# An antibody Fv against a Clostridium biotin/lipoyl attachment protein

A lysine projecting from a loop, just after an isoleucine, marks this site on the biotin/lipoyl attachment protein from Clostridium. Around it lie short strands and loops bearing acidic, amide and aliphatic side chains.

Target sequence: MKYMVTVNNKKYEVEVMDNSQKENLENEIKNTNEIKEPLKAPMPGTIIDIKVNIGDSVKRGDTLFILEAMKMESEIASPWDGIIKEIQVIKGASVDTNDILAVFE

Starting Fv: VH: EVQLVESGGGLIQPGGSLRLSCVVSGFTVELALMSWIRQAPGKGLEWVSVIRSKDKTHYADSVKGRFTISRDSSQNTLYLQMNSLRAEDTAVYYCARVGNPSMAWGQGTLVTVSS VL: DIQMTQSPSPLSASVGDRVTITCQASQDISYDLNWYQQKPGKAPKLLIHDADKLAAGVPSRFSGSGSGTDFTFTISSLQPEDIATYYCQQYRKEPLTFGGGTKVEIK

The structures were modelled, and every effect on binding was judged from a computed assessment of the interface, with nothing measured. H: and L: mark the binder's heavy and light chains, numbered sequentially along each chain, and unprefixed residues belong to the target. Each mutant was built on and compared with the incumbent, the best design up to that point.

## The heavy-chain loops around E86

H:R97→T + H:N100→I, both in CDR-H3, was predicted to bind far worse than the starting design. H:R97 had formed a salt bridge with E86 and packed against I54. H:N100 had rested on I50 and hydrogen-bonded to N53 and the backbone of I50 and V52. The mutant could not be placed reliably on the target, plausibly because threonine lacks arginine's charge and reach, and isoleucine lacks a polar side chain.

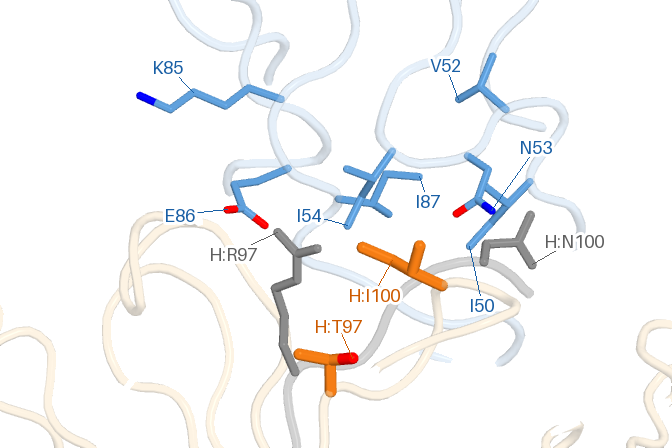
H:R97→T + H:N100→I laid onto the earlier pose near I50, V52, N53, I54 and E86, with old side chains gray, new ones orange and target residues blue. Here and below, any dashes link polar atoms that lie close in one sampled model; the text follows the consensus of the predictions, so the two can differ.

With H:F27→V + H:H58→R, predicted affinity rose. In CDR-H1, the phenylalanine had only grazed E86, whereas valine packed against it. H:A32 also settled on E86 and H:L31 on V103, although H:S53 lost a hydrogen bond to Q88 and H:N100 lost its hold on I50. Position H:58, in CDR-H2, had no lasting contact in either form. The smaller valine may have let CDR-H1 sit closer, but neither substitution was tested alone. This mutant became the incumbent.

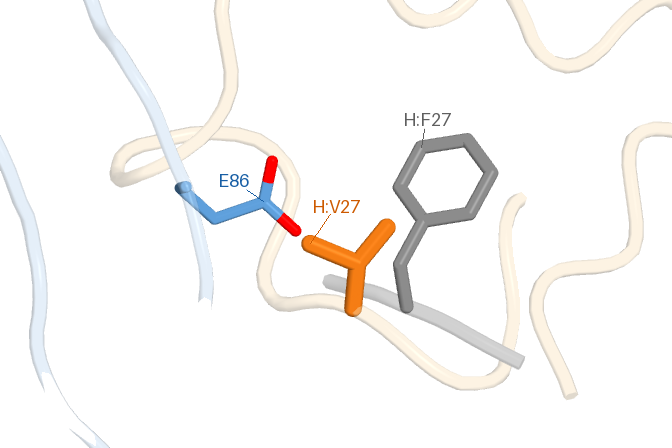
H:F27→V beside E86.

H:R97→E + L:D32→T was predicted to diminish binding sharply. The first substitution put an acid where arginine had paired with E86. The second removed the CDR-L1 aspartate that packed against the loop lysine, K91, and formed a salt bridge with it. No dependable pose emerged, as might follow from losing charge complementarity on both chains.

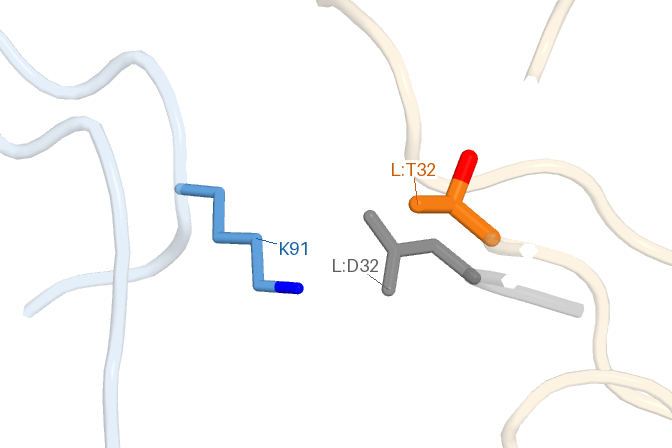
L:D32→T laid onto the earlier pose next to K91.

## The strand from E86 to I90

Predicted affinity fell steeply for H:A32→Y + L:E94→L. H:A32, in CDR-H1, had lain against E86 with its backbone hydrogen-bonded to Q88, while L:E94, in CDR-L3, had packed on I90. The model found no convincing placement. A tyrosine ring may not fit where a methyl group had sufficed, though the leucine could also have contributed.

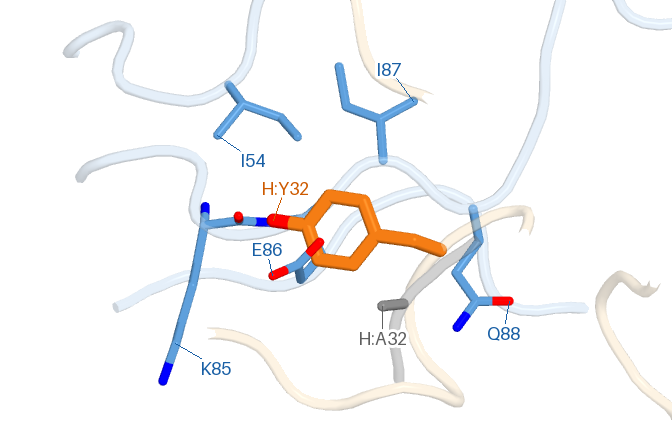
H:A32→Y laid onto the earlier pose among I54, E86, I87 and Q88.

The double tyrosine mutant H:L33→Y + H:R97→Y was predicted to bind much worse. H:L33, in CDR-H1, had covered Q88 and V89, and H:R97 had spanned I54 and E86. The pose became uncertain. The rings may have crowded the strand, and tyrosine could not supply the positive charge facing E86.

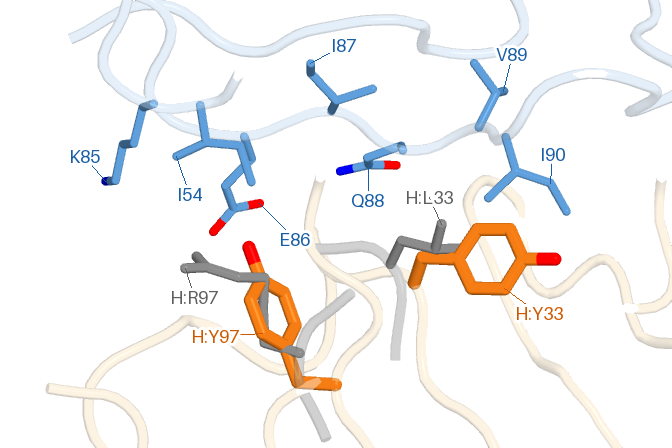
H:L33→Y + H:R97→Y near I54, E86, Q88 and V89.

## CDR-H3 and the N53 loop

H:K54→S + H:N100→Q lowered predicted affinity. In CDR-H2, lysine had reached the backbone of T97 and formed a salt bridge with D99, which serine merely brushed. Glutamine at H:100 packed on I50, N53 and I87 and kept a backbone hydrogen bond with I54, but lost asparagine's bonds to V52 and N53. Its extra methylene probably carried the amide past those partners. H:S53 regained a bond to Q88 but left I100, and H:A32 slipped off E86.

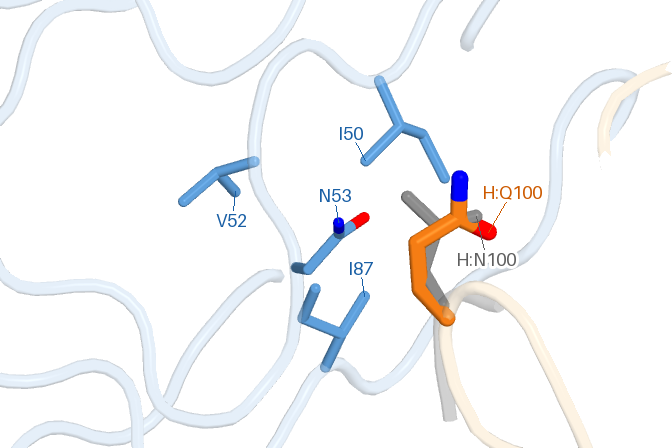
H:N100→Q among I50, V52, N53 and I87.

H:P101→S + L:R92→N was predicted to boost binding. The CDR-H3 proline had only packed against N53, whereas serine hydrogen-bonded to it through both backbone and side chain, and H:N100 returned to I50. In CDR-L3, arginine had held a positive charge near K91, and the neutral asparagine hardly touched it. Better hydrogen bonding and relief of repulsion were both plausible causes. The pair was carried forward.

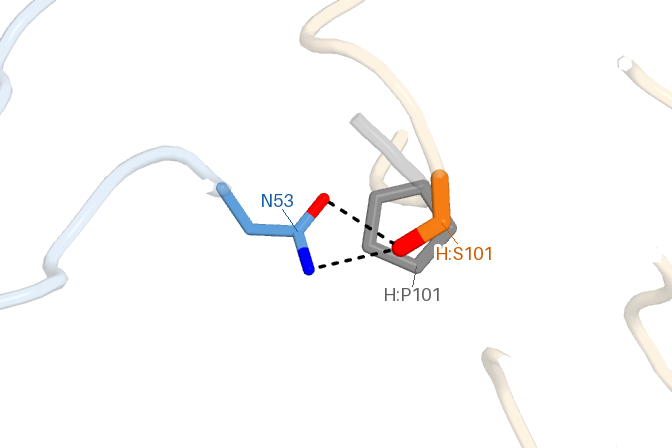
H:P101→S next to N53.

H:S101→P + L:Y91→P was predicted to bind worse than this new incumbent. Restoring proline, which has neither a backbone NH nor a hydroxyl, reduced the N53 interaction to packing, and H:N100 again left I50. In CDR-L3, L:Y91 had made only glancing contact with K91, and proline did little more with I90 and K91. The result supported a role for the serine, although the light-chain proline could have distorted its own loop.

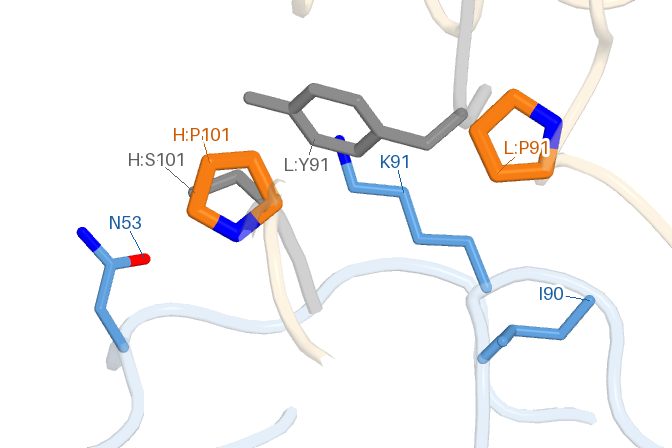
H:S101→P + L:Y91→P with N53, I90 and K91.

For H:K54→R + H:N100→D, the predicted loss of affinity was large. Arginine preserved lysine's bonds to T97 and D99. Aspartate still packed on I50, but the hydrogen bonds to V52 and N53 disappeared, as did the backbone bond from H:S101 to N53. Aspartate was therefore the likelier cause: it matches asparagine in size but cannot donate a hydrogen bond to a backbone carbonyl.

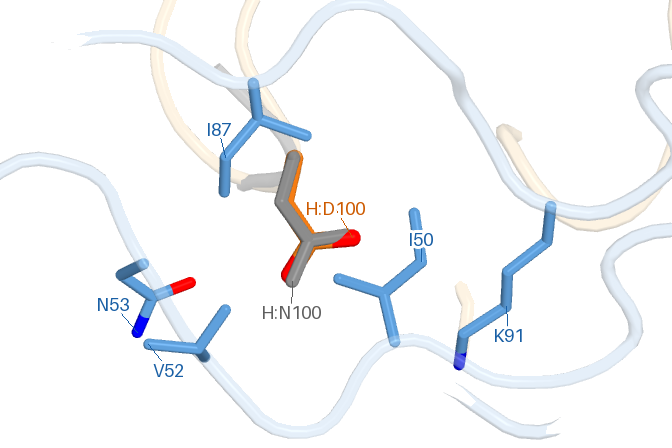
H:N100→D near I50, V52, N53 and I87.

## The light chain around K91

L:Y31→D + L:K93→G was predicted to bind better. Position L:31, in CDR-L1, made no persistent contact before or after. In CDR-L3, lysine had skimmed K91, and glycine only skimmed I90 and K91. These contacts did not explain the gain, though a more negative light chain might suit the approach of K91. The mutant took over as the incumbent.

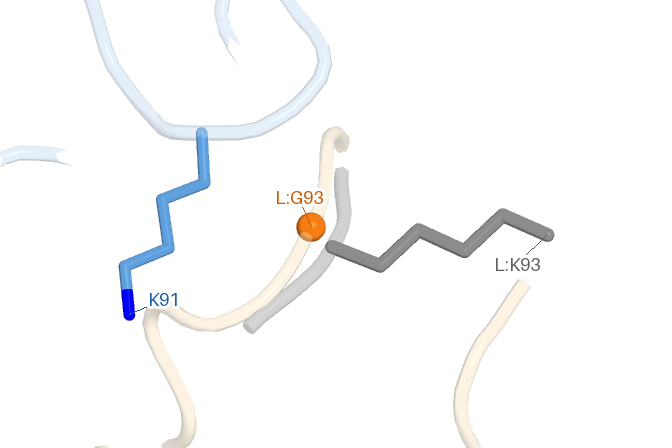
L:K93→G beside K91.

H:G99→K + L:D50→L brought a steep fall in predicted affinity. The CDR-H3 glycine had lain lightly against N53, I54 and I87, and lysine packed on I54. In CDR-L2, the aspartate's faint contact with N53 vanished with leucine. H:N100 and H:S53 gained contacts, but H:R97 lost I54, H:A32 lost E86 and H:K54 lost its bond to T97. The added side chain seemed to displace established packing.

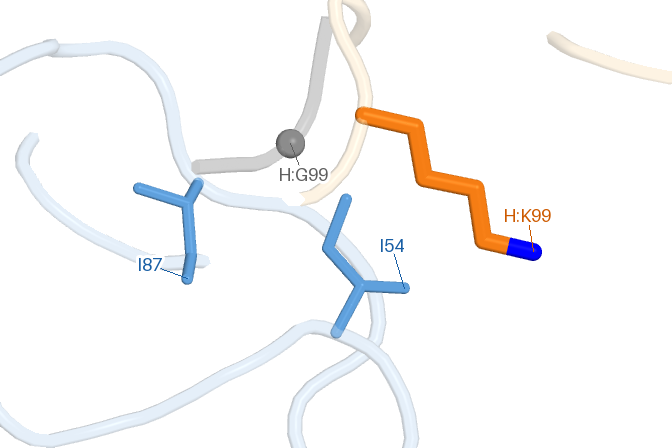
H:G99→K near I54 and I87.

## Q88 and its surroundings

H:S53→T + L:L96→F was predicted to weaken binding greatly. H:S53, in CDR-H2, had bonded to Q88 through its backbone, packed on I100 and hydrogen-bonded to that residue's backbone. L:L96, in CDR-L3, had rested against I90. No trustworthy pose was obtained. Both substitutions added bulk at existing contacts, so either could have spoiled a close fit.

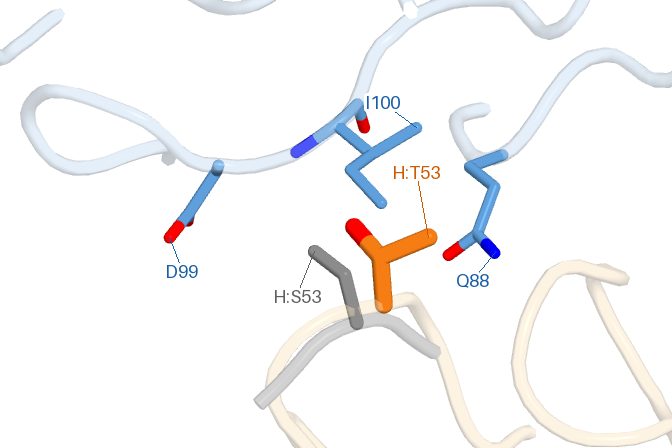
H:S53→T laid onto the earlier pose near Q88, D99 and I100.

The mutant H:A32→N + L:E94→S was predicted to bind far worse, and it adopted a different pose. H:A32 had packed on E86, while L:E94 had packed on I90 and shared a backbone hydrogen bond with K91. Afterwards, the asparagine just grazed P42 and M43, elsewhere on the target, and the serine had no steady partner. Crowding at E86 or reduced packing on I90 might have dislodged the Fv.

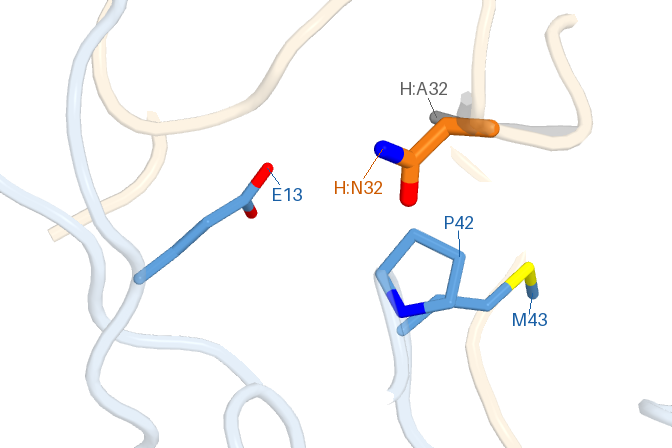
H:A32→N near E13, P42 and M43, with the old binder laid onto the new pose.

Predicted affinity dropped heavily with H:S53→G + H:G99→N. Glycine at H:53 kept the backbone bond to Q88 but gave up serine's contacts with I100. Asparagine at H:99 packed on I54 and bonded to its backbone, yet H:E30 lost Q88, H:A32 lost E86 and H:R52 lost its salt bridge with D99. As with lysine at H:99, a local gain came with wider losses, suggesting that a side chain there shifted the heavy chain.

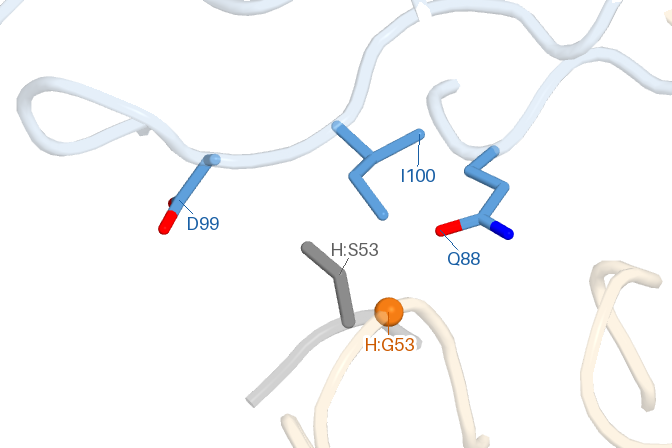
H:S53→G near Q88, D99 and I100.

H:A32→Y + L:Y91→Q was also predicted to diminish binding severely. Tyrosine replaced the alanine against E86, and glutamine replaced a ring that scarcely met K91. The complex could not be modelled with confidence. The same tyrosine had done this with a different partner substitution, which strengthened the inference that H:32 had little spare room.

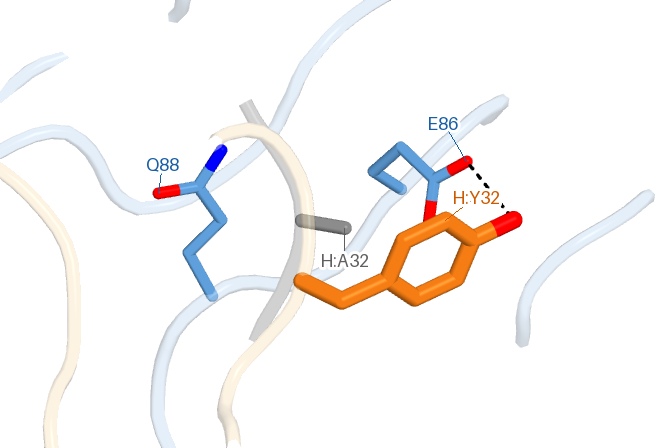
H:A32→Y beside E86 and Q88.

## The I50–N53 edge

With H:N100→G + L:N92→Q, predicted binding was much poorer. Glycine kept none of asparagine's contacts with I50, V52 and N53, while position L:92 remained barely in touch with K91. H:S102 picked up packing on I54, but H:S101 lost its backbone bond to N53 and H:A32 left E86. The missing amide was the more likely cause, since it had appeared to hold CDR-H3 against this edge.

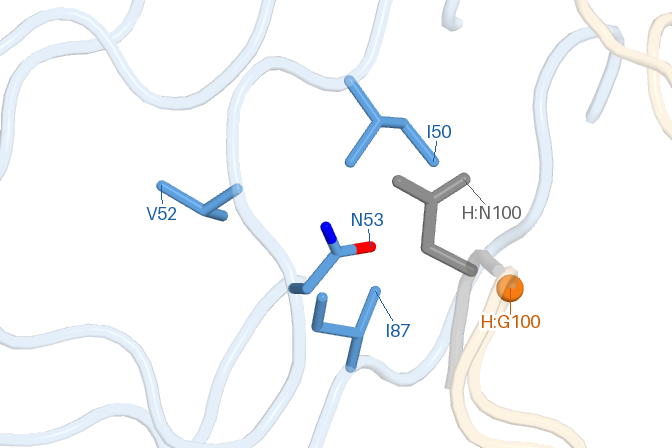
H:N100→G near I50, V52, N53 and I87.

## The interface as a whole

The best design combined H:F27→V + H:H58→R + H:P101→S + L:Y31→D + L:R92→N + L:K93→G. It was predicted to bind far better than the starting Fv, with moderate confidence in the modelled interface.

Final Fv: VH: EVQLVESGGGLIQPGGSLRLSCVVSGVTVELALMSWIRQAPGKGLEWVSVIRSKDKTRYADSVKGRFTISRDSSQNTLYLQMNSLRAEDTAVYYCARVGNSSMAWGQGTLVTVSS VL: DIQMTQSPSPLSASVGDRVTITCQASQDISDDLNWYQQKPGKAPKLLIHDADKLAAGVPSRFSGSGSGTDFTFTISSLQPEDIATYYCQQYNGEPLTFGGGTKVEIK

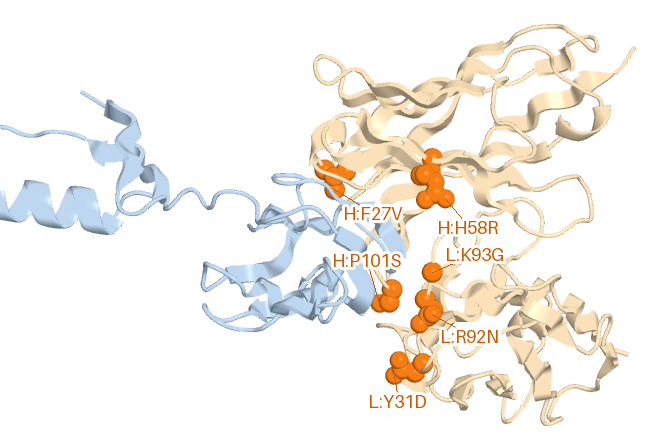
The final complex, with the target pale blue, the binder pale orange and side chains that differ from the start as orange spheres.

Because substitutions came in pairs, preferences at single positions remained inferences. The predictions favored complementary charges: H:R97 at E86, L:D32 at K91, and H:R52, H:K54 and H:K56 at the patch formed by D96 and D99. Along the I50–N53 edge they favored short, neutral hydrogen-bonding side chains, asparagine at H:100 and serine at H:101. Elsewhere they favored a compact fit, with H:V27 and H:A32 on E86, H:L33 on Q88 and V89, H:S53 between Q88 and I100, and L:E94 and L:L96 on I90.

The predictions argued against replacing H:R97 or H:N100, enlarging H:A32, giving H:G99 a side chain, putting proline at H:101, or keeping CDR-L3 positive charges near K91.